# Shaping a nanobody against yeast YDL144C

The surface covered by this nanobody lies on YDL144C, an uncharacterized protein from Saccharomyces cerevisiae. It is built from helices and their adjoining loops, with small and hydrophobic residues set among charged ones.

Target sequence: MSRILVIGAGGVGVITALSLWLKKESDVSLVVRSDYDRVLKHGYTIESCDYGRLEGWRPHHIYSSVEDAASAADNQGYNYIVVTTKNIIDGPVNSRVSNIIRPVLEKNKELHGPQLTTHILLVQNGIDIEKEIWAEFPREQYRYTVLSGIQLIGSTKIGSGHISQVGQDHLSCGAFDPQDAAAIQAANDFVRMYSNEGQNFVEFDPRVRYSRWKKLLYNAAINTSTALVGLDVPRCLEFGVNKKSTEIEVFHPAMREIIAIAASEGIIIEEEFITMFTEITRKKVFKPSMCVDCEKGQLMELEVILGNPIRIAKRNGVATPTLSILYNLLVLVQAKLKERKGLLKFDEKTATLVDE

Starting nanobody: EVQLVESGGGLVKPGGSLRLSCAASGFPFSSYAAAWFRQAPGKEREFVSAISSGGSTTYADSVKGRFTISRDNAKNSLYLQMNSLRAEDTAVYYCAAKYSKTYHWGQYDYWGQGTLVTVSS

Computed backbone of the complex, before any changes:
């Protein structure tokens, strides 16, 4: 029976833990930060379009921190670490994925040495998200694989211990290194452990980088634009000049730039996906996740969605006029959010940034 | 030995046309994505166009509508048809190939030596 640690108890993380728990093939642990005491005493209330209504639900174990999960007296080592947190690489150092997972990797190594391979599943947006893990955990010192989870789900924490899932769960899981047989097997095993016979949709992804670049069409063009202006997708489309300028002058050019960047890395994405991604939320009155994060005063996944592709574009000689404007304006929005959170201080007497 | 050999470069007037070829050998070209890059004097190398092993194409915005990439897997060859050439298209053009199913840590795996295209009155 696989031992699985889910890190992040937002809408995605809780439903991930629930799906694994329902399959009864896994020992499921969840890291629950601010809601820990409430969930310990009362469990979760879950309204799920896939799994129905549950009251008082908990996975097999809950912890208030990753450190507590790693140091638990009955911890026999985790086979999987599932990371569902936002990836804010320009944020606080302790929010870096490598720092978040380090206590578990160190404890697994202490308990089992080379006998246990740790499977790290990144259920996060963006591209090049795996590179931090490889840089920080040399393969001669640690036994692990890095897996990609691309999740399309409408699941939200609507209150302490309350989850509402109104969009069906779609998960694509694969290996970042397609030549790593252990990673491929671990991804296939996770698909099997996550699948709940027609209640959700989960598949093995043999082409992780293609899938992430393809999803980036939506994230880099639409998440970013909606976050910048604070509008849902239908409003962005209807408010454009002649009801067309947003898609013709903003969404489509941004998506074409992403396609060109991906192609400069040898990943060819078909142009019909520009239309597909423009249309999939045209009639859905909701705000994409980056827009929601911004409105809640939370830092955005700006670097993994825009910064990383722009850096690749500069390296490969791909022009990105649309993406660069979006990025530089959102850098200002991110700085404003950091200032509100006390992570950035501006000295109004000197009109300069205060460094520490 | 893996080789990519470009040909077809030369001097052409603005508004003219050229067709570049790239002959691939030493690897199973049909399983590779292929691309054209270019480097103008004093500038960094830039992406021009790519084609997947299955024939899907992508173009840099600066060349879309004027350039057409194609491949002939039976001849292990990649082509770039360049129409309506402009002075800014002057560059050394490079052929590149990447195995479409391998791990994508870097850029293209194999590169040619380049062929010079000069667009001048």
């Amino acid at each position: 029976m696989s031992r699985i640690l889910v890190i992040g108890a937002g809408g995605v993380g809780v439903i991930t833990a629930l799906s694994l728990w329902l399959k009864k093939e896994s020992d499921v642990s969840l890291v629950v930060r601010s809601d820990y005491d409430r969930v310990l005493k009362h469990g979760y209330t879950i309204e799920s379009c896939d799994y129905g209504r549950l009251e008082g639900w908990r996975p097999h174990h809950i912890y208030s921190s990753v450190e507590d999960a790693a140091s638990a007296a009955d911890n026999q080592g985790y086979n999987y670490i599932v990371v569902t947190t936002k990836n804010i690489i320009d944020g606080p150092v302790n929010s870096r994925v490598s720092n978040i997972i380090r206590p578990v990797l160190e404890k697994n190594k202490e308990l089992h040495g080379p006998q246990l391979t740790t499977h790290i599943l990144l259920v996060q947006n963006g591209i090049d998200i795996e590179k931090e893990i490889w840089a920080e955990f040399p393969r001669e010192q640690y036994r692990y694989t890095v897996l990609s989870g691309i999740q399309l789900i409408g699941s939200t924490k609507i209150g302490s211990g309350h989850i509402s899932q109104v969009g069906q769960d779609h998960l694509s899981c694969g290996a970042f290194d397609p030549q790593d047989a252990a990673a491929i097997q671990a991804a296939n095993d996770f698909v099997r452990m996550y699948s709940n016979e027609g209640q959700n949709f989960v598949e093995f992804d043999p082409r992780v980088r293609y899938s992430r670049w393809k999803k980036l069409l939506y994230n880099a063009a639409i998440n970013t634009s909606t976050a910048l202006v604070g509008l849902d997708v239908p409003r962005c489309l209807e408010f454009g000049v002649n009801k067309k300028s947003t898609e013709i002058e903003v969404f489509h050019p941004a998506m074409r730039e992403i396609i060109a960047i991906a192609a400069s890395e040898g990943i060819i994405i078909e142009e019909e996906f520009i239309t597909m991604f423009t249309e999939i939320t045209r009639k859905k009155v909701f705000k994409p996740s980056m827009c929601v994060d911004c409105e809640k005063g939370q830092l955005m996944e700006l670097e993994v969605i825009l910064g990383n592709p722009i850096r690749i574009a500069k390296r490969n000689g791909v022009a990105t006029p649309t993406l660069s404007i979006l990025y530089n304006l959102l850098v200002l929005v991110q700085a404003k959010l950091k200032e509100r959170k006390g992570l950035l201080k501006f000295d109004e007497k000197t009109a300069t940034l205060v460094d520490e | 030995e893996v080789q990519l050999v470009e040909s077809g470069g030369g001097l052409v007037k603005p508004g003219g046309s050229l067709r570049l070829s790239c002959a691939a050998s030493g690897f199973p070209f049909s399983s590779y994505a292929a691309a054209w890059f270019r480097q103008a004097p004093g500038k960094e190398r830039e992406f021009v166009s790519a084609i997947s092993s299955g024939g899907s194409t992508t173009y840099a915005d600066s060349v879309k509508g004027r350039f057409t990439i194609s491949r002939d897997n039976a001849k292990n060859s990649l082509y770039l048809q360049m129409n309506s050439l402009r002075a800014e298209d002057t560059a050394v053009y490079y052929c590149a190939a990447k195995y479409s199913k391998t791990y994508h840590w870097g850029q293209y795996d194999y590169w040619g030596q380049g062929t010079l295209v000069t667009v001048s009155s």

Every structure and binding outcome here comes from computation, and none from experiment. Each mutant is made from the template, the best design so far, and compared with it. Numbering runs sequentially along each chain, without an antibody scheme. Residues numbered above 121 belong to the target, and the rest to the nanobody unless marked otherwise.

## 1. p.Phe27Arg/p.Lys101Leu/p.Trp105Tyr

The starting design has no reliable placement on the target, so Phe27 in CDR1 and Lys101 and Trp105 in CDR3 have no assignable partners. The mutant is predicted to bind just as poorly, and it too remains unplaced.

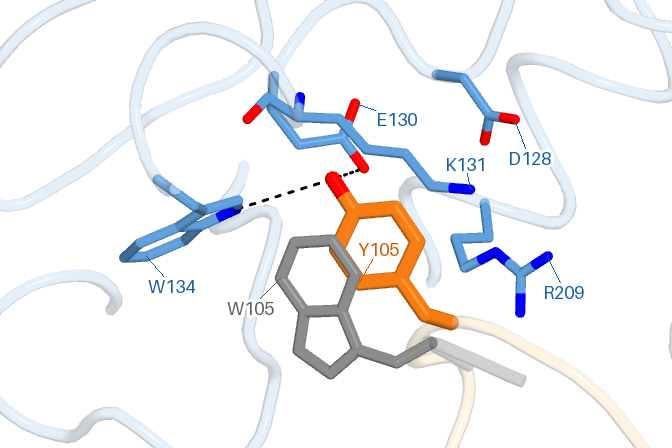
p.Trp105Tyr near target Glu130, Lys131 and Trp134, with the old side chain gray, the new one orange and target residues blue. Here and below, any dashes link polar atoms that lie close in one sampled model; the text follows the consensus of the predictions, so the two can differ.

## 2. p.Pro28Thr/p.His104Arg

Pro28 in CDR1 and His104 in CDR3 likewise lack defined contacts. Replacing both is predicted to boost binding greatly, and this mutant becomes the template. Arg104 grazes Gln179 and Arg209, while Thr28 has no lasting partner. Such light contacts do not explain the gain, and neither mutation can be credited alone.

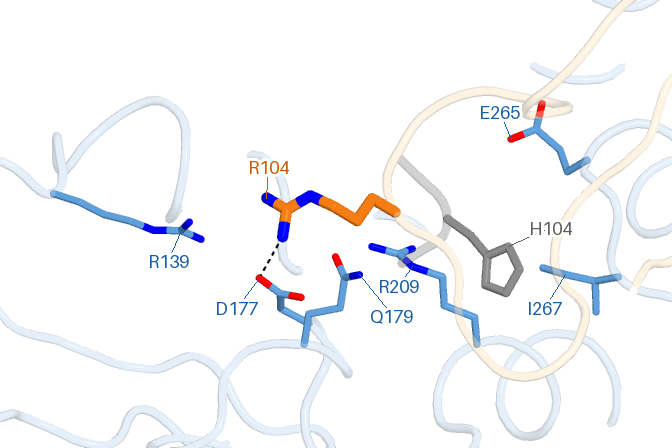
p.His104Arg near target Asp177, Gln179 and Arg209.

## 3. p.Ser56Arg

Ser56 in CDR2 lightly touches Ile268 and Glu270. The mutant is predicted to bind far worse and loses its defined placement. Arginine might seem suited to a nearby glutamate, but this template apparently cannot accommodate it, for reasons the contacts leave open.

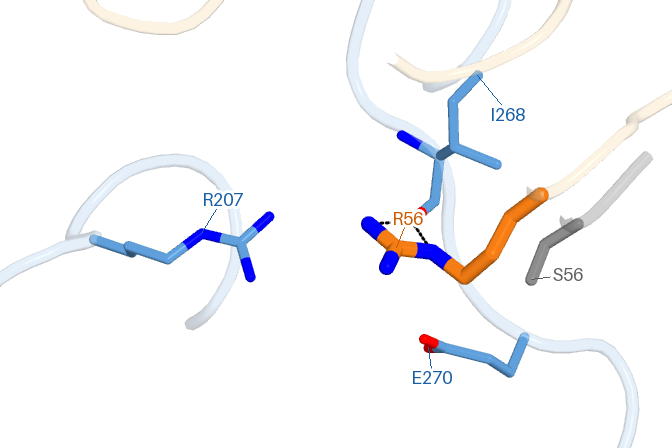
p.Ser56Arg near target Arg207, Ile268 and Glu270.

## 4. p.Tyr108Trp

Tyr108 in CDR3 hydrogen-bonds to the Ala263 backbone and lies against Ser264, Glu265 and Gly266. The mutation is predicted to diminish binding. Trp108 bonds to the Ser264 backbone instead and no longer rests on Glu265. Framework Phe47 gains a backbone bond to Gly317, but Phe37 leaves Ser264, suggesting that the larger ring shifts the interface.

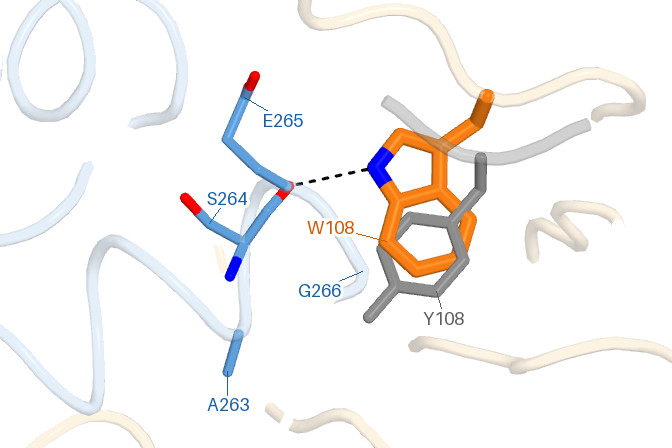
p.Tyr108Trp beside target Ala263 through Gly266.

## 5. p.Ser52Tyr/p.Arg104Asn

Ser52 in CDR2 rests on Ile268, and Arg104 brushes Gln179 and Arg209. This pair is predicted to diminish binding sharply, leaving no dependable pose. Tyrosine may be too bulky beside Ile268, although losing the arginine could also matter.

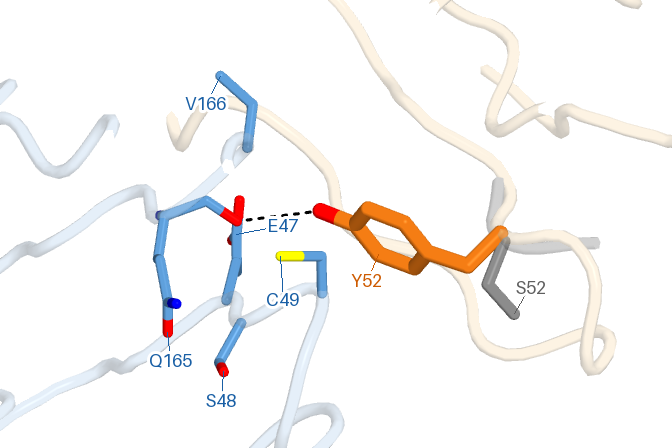
p.Ser52Tyr, with the old binder laid onto the new pose, near target Glu47, Ser48 and Gln165.

## 6. p.Thr58Val/p.Gln107Ala

Thr58 in CDR2 sits against Ile259, Ala260 and Ala263, while Gln107 in CDR3 hydrogen-bonds to Asn316. Predicted to bind better, this mutant becomes the template. Val58 keeps the same neighbors, and Ala107 makes no persistent contact. Trading a hydroxyl for a methyl plausibly suits this nonpolar helix face, though the two mutations are not tested separately.

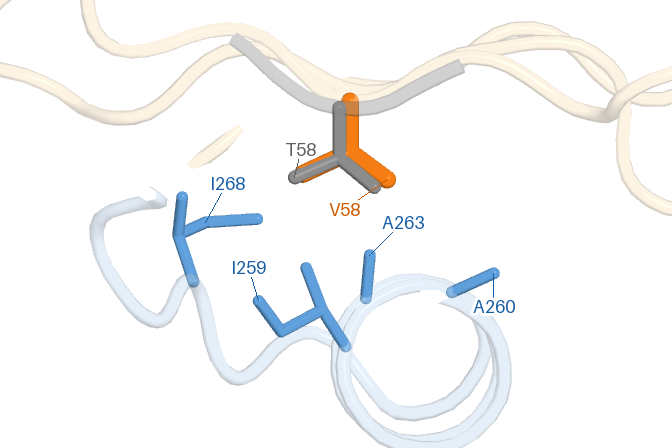
p.Thr58Val beside target Ile259, Ala260 and Ala263.

## 7. p.Tyr99Asn/p.Tyr108Trp

Tyr99 in CDR3 has no regular target partner, and Tyr108 still bonds to the Ala263 backbone. The mutant is predicted to bind worse. Trp108 switches to the Ser264 backbone, and Val58 loses Ala260. Asn99 stays out of contact, so any effect it has is probably indirect.

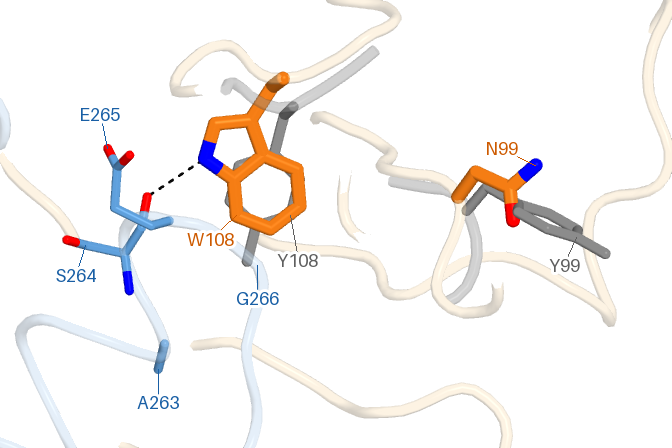
p.Tyr99Asn/p.Tyr108Trp with target Ala263 through Gly266.

## 8. p.Ser31Asp/p.Ser56Arg/p.Ala60Val

Ser56 skims Ile268 and Glu270, whereas CDR1 Ser31 and framework Ala60 have no stable contacts. Predicted binding is about the same, so the template stays. Arg56 now lies along Glu270 and forms a salt bridge with Glu272, while Asp31 and Val60 find no partners. Set against mutant 3, this suggests that tolerance of arginine depends on the surrounding sequence.

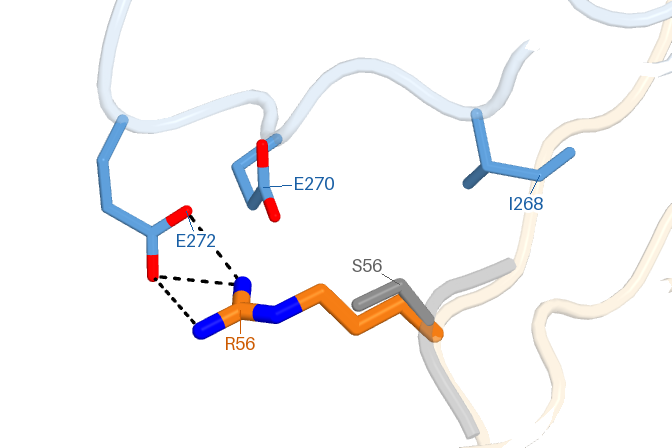
p.Ser56Arg with target Ile268, Glu270 and Glu272.

## 9. p.Ala50Leu

Ala50 in CDR2 just reaches Ala263 and Ile268. With leucine here, the nanobody is predicted to bind far worse and cannot be placed reliably. A light contact need not mean spare room: the branched side chain probably crowds the target.

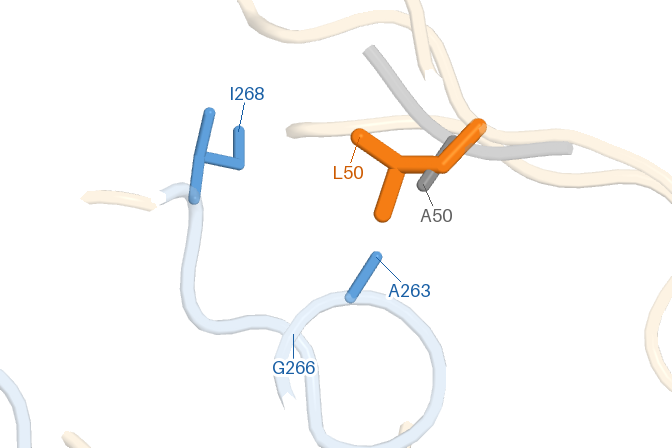
p.Ala50Leu near target Ala263, Gly266 and Ile268.

## 10. p.Tyr108Trp

Tyr108 covers Ser264 through Gly266 and bonds to the Ala263 backbone. On this template, the mutation leaves predicted binding essentially unchanged and is not kept. Trp108 bonds to the Ser264 backbone and covers the same stretch. Comparison with mutant 7 points to Asn99 as the liability in that combination.

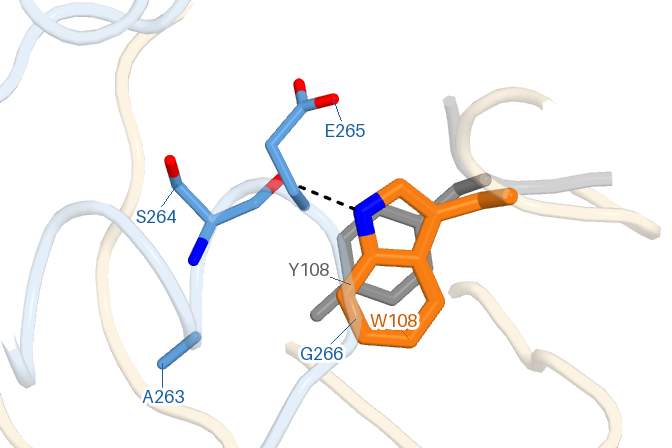
p.Tyr108Trp against target Ala263 through Gly266.

## 11. p.Ala33Val/p.Ser56Arg/p.Ser100Pro/p.Ala107Gln

Ala33 in CDR1 grazes Gly266 and Ile268, and Ser56 grazes Ile268 and Glu270. Ser100 and Ala107 in CDR3 lack steady partners. The mutant is predicted to bind about as well as the template, which stays. Val33 fits against Gly266 and Ile268, and Arg56 forms salt bridges with Glu270 and Glu272. Losses elsewhere, including Thr102 against Pro178, may offset these gains.

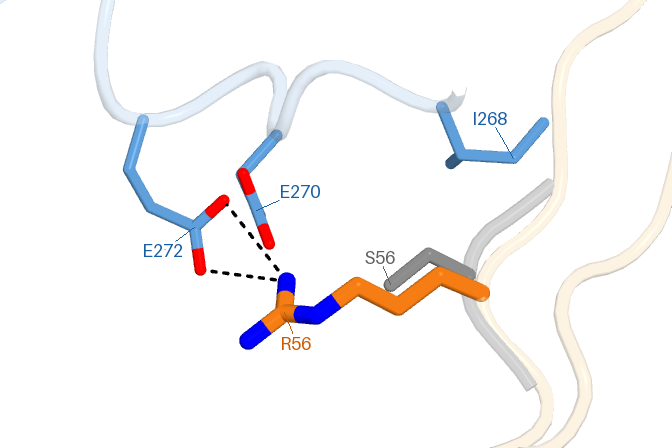
p.Ser56Arg beside target Ile268, Glu270 and Glu272.

## 12. p.Ala33Val/p.Ser56Arg/p.Lys64Arg/p.Ser100Pro/p.Arg104Lys

Ala33, Ser56 and Ser100 start as in mutant 11. Framework Lys64 forms a salt bridge with Glu271, while Arg104 rests on Gln179 and makes a backbone hydrogen bond to Arg209. Together the mutations are predicted to boost binding, and all pass into the template.

Val33 again meets Gly266 and Ile268, Arg56 pairs with Glu272, and Tyr103 gains a hydrogen bond to Glu130. Arg64 and Pro100 have no lasting contacts, and Lys104 only brushes Arg209. The advantage over mutant 11 presumably involves Arg64, Lys104 or the retained Ala107, though their own contacts do not explain it.

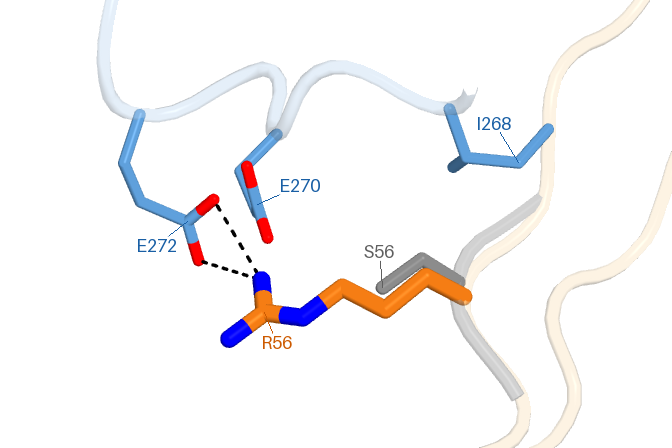
p.Ser56Arg near target Ile268, Glu270 and Glu272.

## 13. p.Val58Arg/p.Lys98Thr/p.Tyr103Leu

Val58 contacts Ile259, Ala260, Ala263 and Ile268. In CDR3, Lys98 lies on Gly266 near the like-charged Arg209. Tyr103 hydrogen-bonds to Glu130 and Trp134 and nestles against Phe176, Asp177, Pro178 and Arg209. The mutant is predicted to bind far worse, with no credible pose. Placing a charge on the hydrophobic patch and removing the tyrosine's ring and hydroxyl are both plausible causes, but no mutation is isolated.

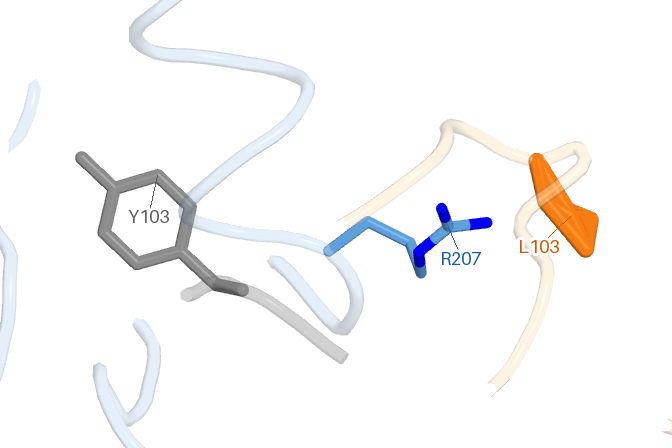
p.Tyr103Leu, with the old binder laid onto the new pose, near target Arg207.

## 14. p.Gly106His/p.Tyr108Trp

Gly106 in CDR3 scarcely meets Glu265, while Tyr108 bonds to the Ala263 backbone and covers Ser264 and Gly266. Predicted binding hardly moves, and the template stands. His106 hydrogen-bonds to Asp128 and Glu265 and reaches Ile312 and Arg315, while Trp108 bonds to the Ser264 backbone. The new polar bonds may only repay the cost of displacing water.

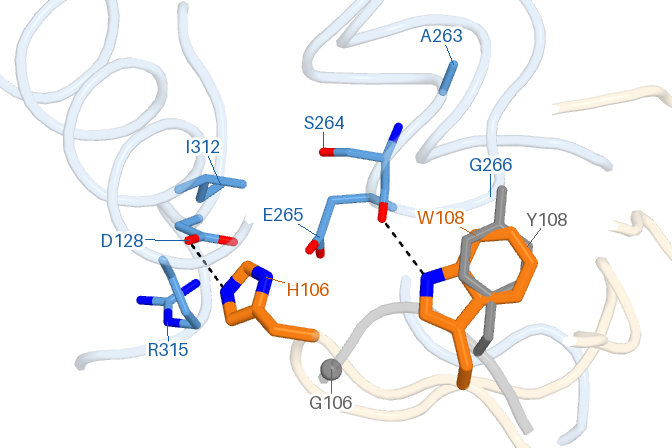
p.Gly106His/p.Tyr108Trp with target Asp128, Ser264, Glu265 and Arg315.

## 15. p.Tyr99Asn/p.Gly106His

Tyr99 has no persistent partner, and Gly106 skims Glu265. This mutant is predicted to bind much like the template and is set aside. His106 hydrogen-bonds to Lys131, Glu265 and Arg315, but Lys98 loses Gly266 and Ala107 loses Glu265. The contacts appear to be traded without net benefit.

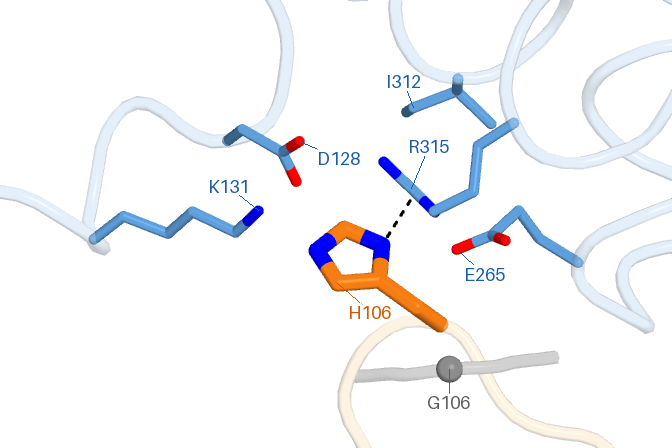
p.Gly106His near target Lys131, Glu265 and Arg315.

## 16. p.Gly54Glu/p.Tyr99Asn/p.Tyr108Trp

Neither Gly54 in CDR2 nor Tyr99 steadily engages the target, while Tyr108 holds the Ala263 backbone and covers Ser264 and Gly266. The combination is predicted to bind better and becomes the template.

Trp108 bonds to the Ser264 backbone and spans Ser264 through Gly266. Lys98 gains a hydrogen bond to the Glu265 backbone, as does Trp105 to target residue Glu130. Glu54 and Asn99 remain out of contact. Since earlier mutants carrying Trp108 or Asn99 show no gain, the benefit probably depends on this combination and background.

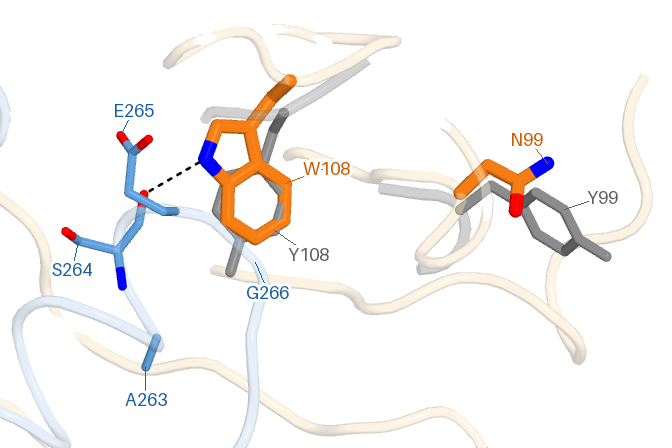
p.Tyr99Asn/p.Tyr108Trp with target Ala263 through Gly266.

## 17. p.Ile51Met

Ile51 in CDR2 makes only glancing contact with Ile268. Predicted binding stays level, and the mutation is dropped. Met51 is equally peripheral, which may explain the indifference, although the new bonds from Lys98 and Trp105 disappear.

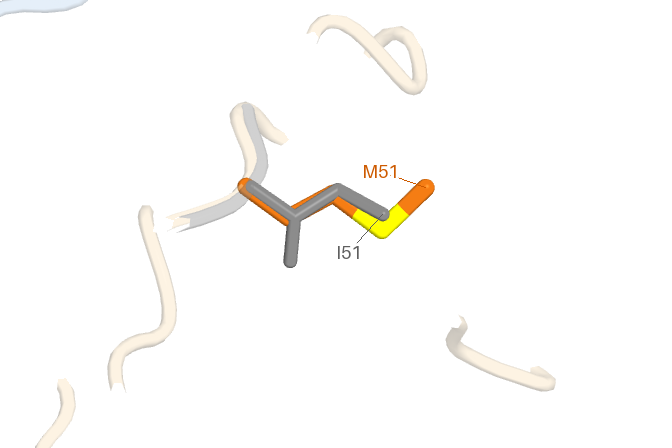
p.Ile51Met, with no target residue close enough to be drawn.

## 18. p.Ser52Thr/p.Lys101Phe/p.Lys104Gln

Ser52 rests on Ile268, Lys101 brushes Pro178 and Gln179, and Lys104 grazes Arg209. These mutations are predicted to diminish binding greatly. The new residues keep the same contacts, which therefore explain little. Elsewhere Val33 loses Ile268 and Lys98 its bond to Glu265, so added bulk at position 52 or lost positive charge in CDR3 may disturb the fit.

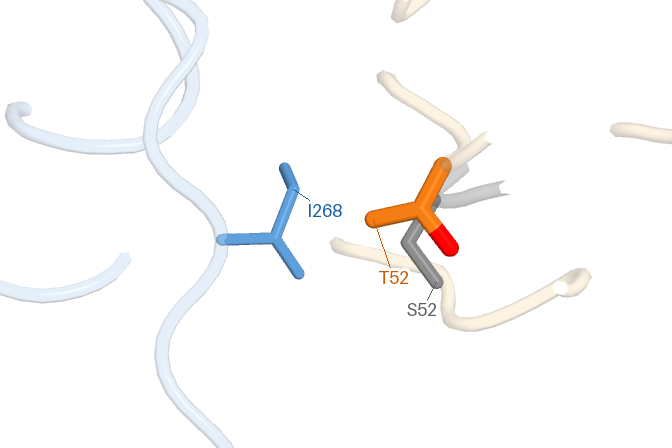
p.Ser52Thr beside target Ile268.

## 19. p.Ala60Val/p.Arg64Lys/p.Ala107Gln

Ala60 and Ala107 lack regular partners, while Arg64 now pairs with Glu271 close to the like-charged Arg256. The mutant is predicted to bind about equally well and is not adopted. Lys64 keeps the salt bridge without approaching Arg256, and Val60 and Gln107 add no steady contacts. Either basic residue seems to serve.

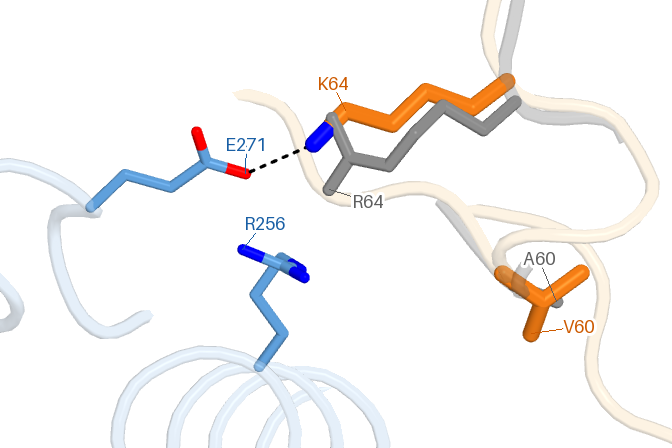
p.Ala60Val/p.Arg64Lys with target Arg256 and Glu271.

## What the target wants from a binder

The best design is mutant 16, which has a confidently modelled interface and is predicted to bind far better than the start. It accumulates the mutations of mutants 2, 6, 12 and 16, with lysine superseding arginine at position 104.

Final nanobody: EVQLVESGGGLVKPGGSLRLSCAASGFTFSSYVAAWFRQAPGKEREFVSAISSEGRTVYADSVRGRFTISRDNAKNSLYLQMNSLRAEDTAVYYCAAKNPKTYKWGAWDYWGQGTLVTVSS

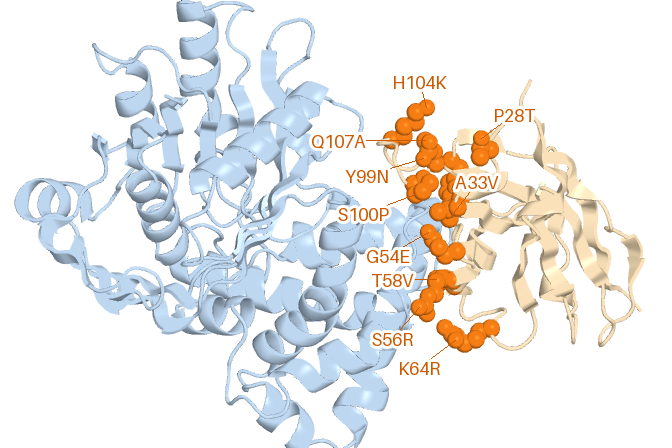
The final complex, with the target pale blue, the binder pale orange and side chains that differ from the start as orange spheres.

The predictions favor compact side chains over the target stretch from Ile259 to Ile268: valine at nanobody positions 33 and 58, with small Ala50 and Ser52. Framework Phe37 and Phe47 add aromatic packing alongside. At the acidic edge, Arg56 pairs with Glu272 in a suitable background, and a basic residue at position 64 meets Glu271.

In CDR3, the favored design uses aromatic residues that also hydrogen-bond: Tyr103 and Trp105 around Glu130 and Trp134, and tryptophan at position 108 against exposed target backbone, where tyrosine can serve as well or better in other backgrounds.

The predictions argue against leucine at position 50, and against combinations that enlarge Ser52 while neutralizing position 104, or that put a charge at position 58 while replacing Lys98 and Tyr103. Extra polar contacts, such as those of His106, do not guarantee better predicted binding.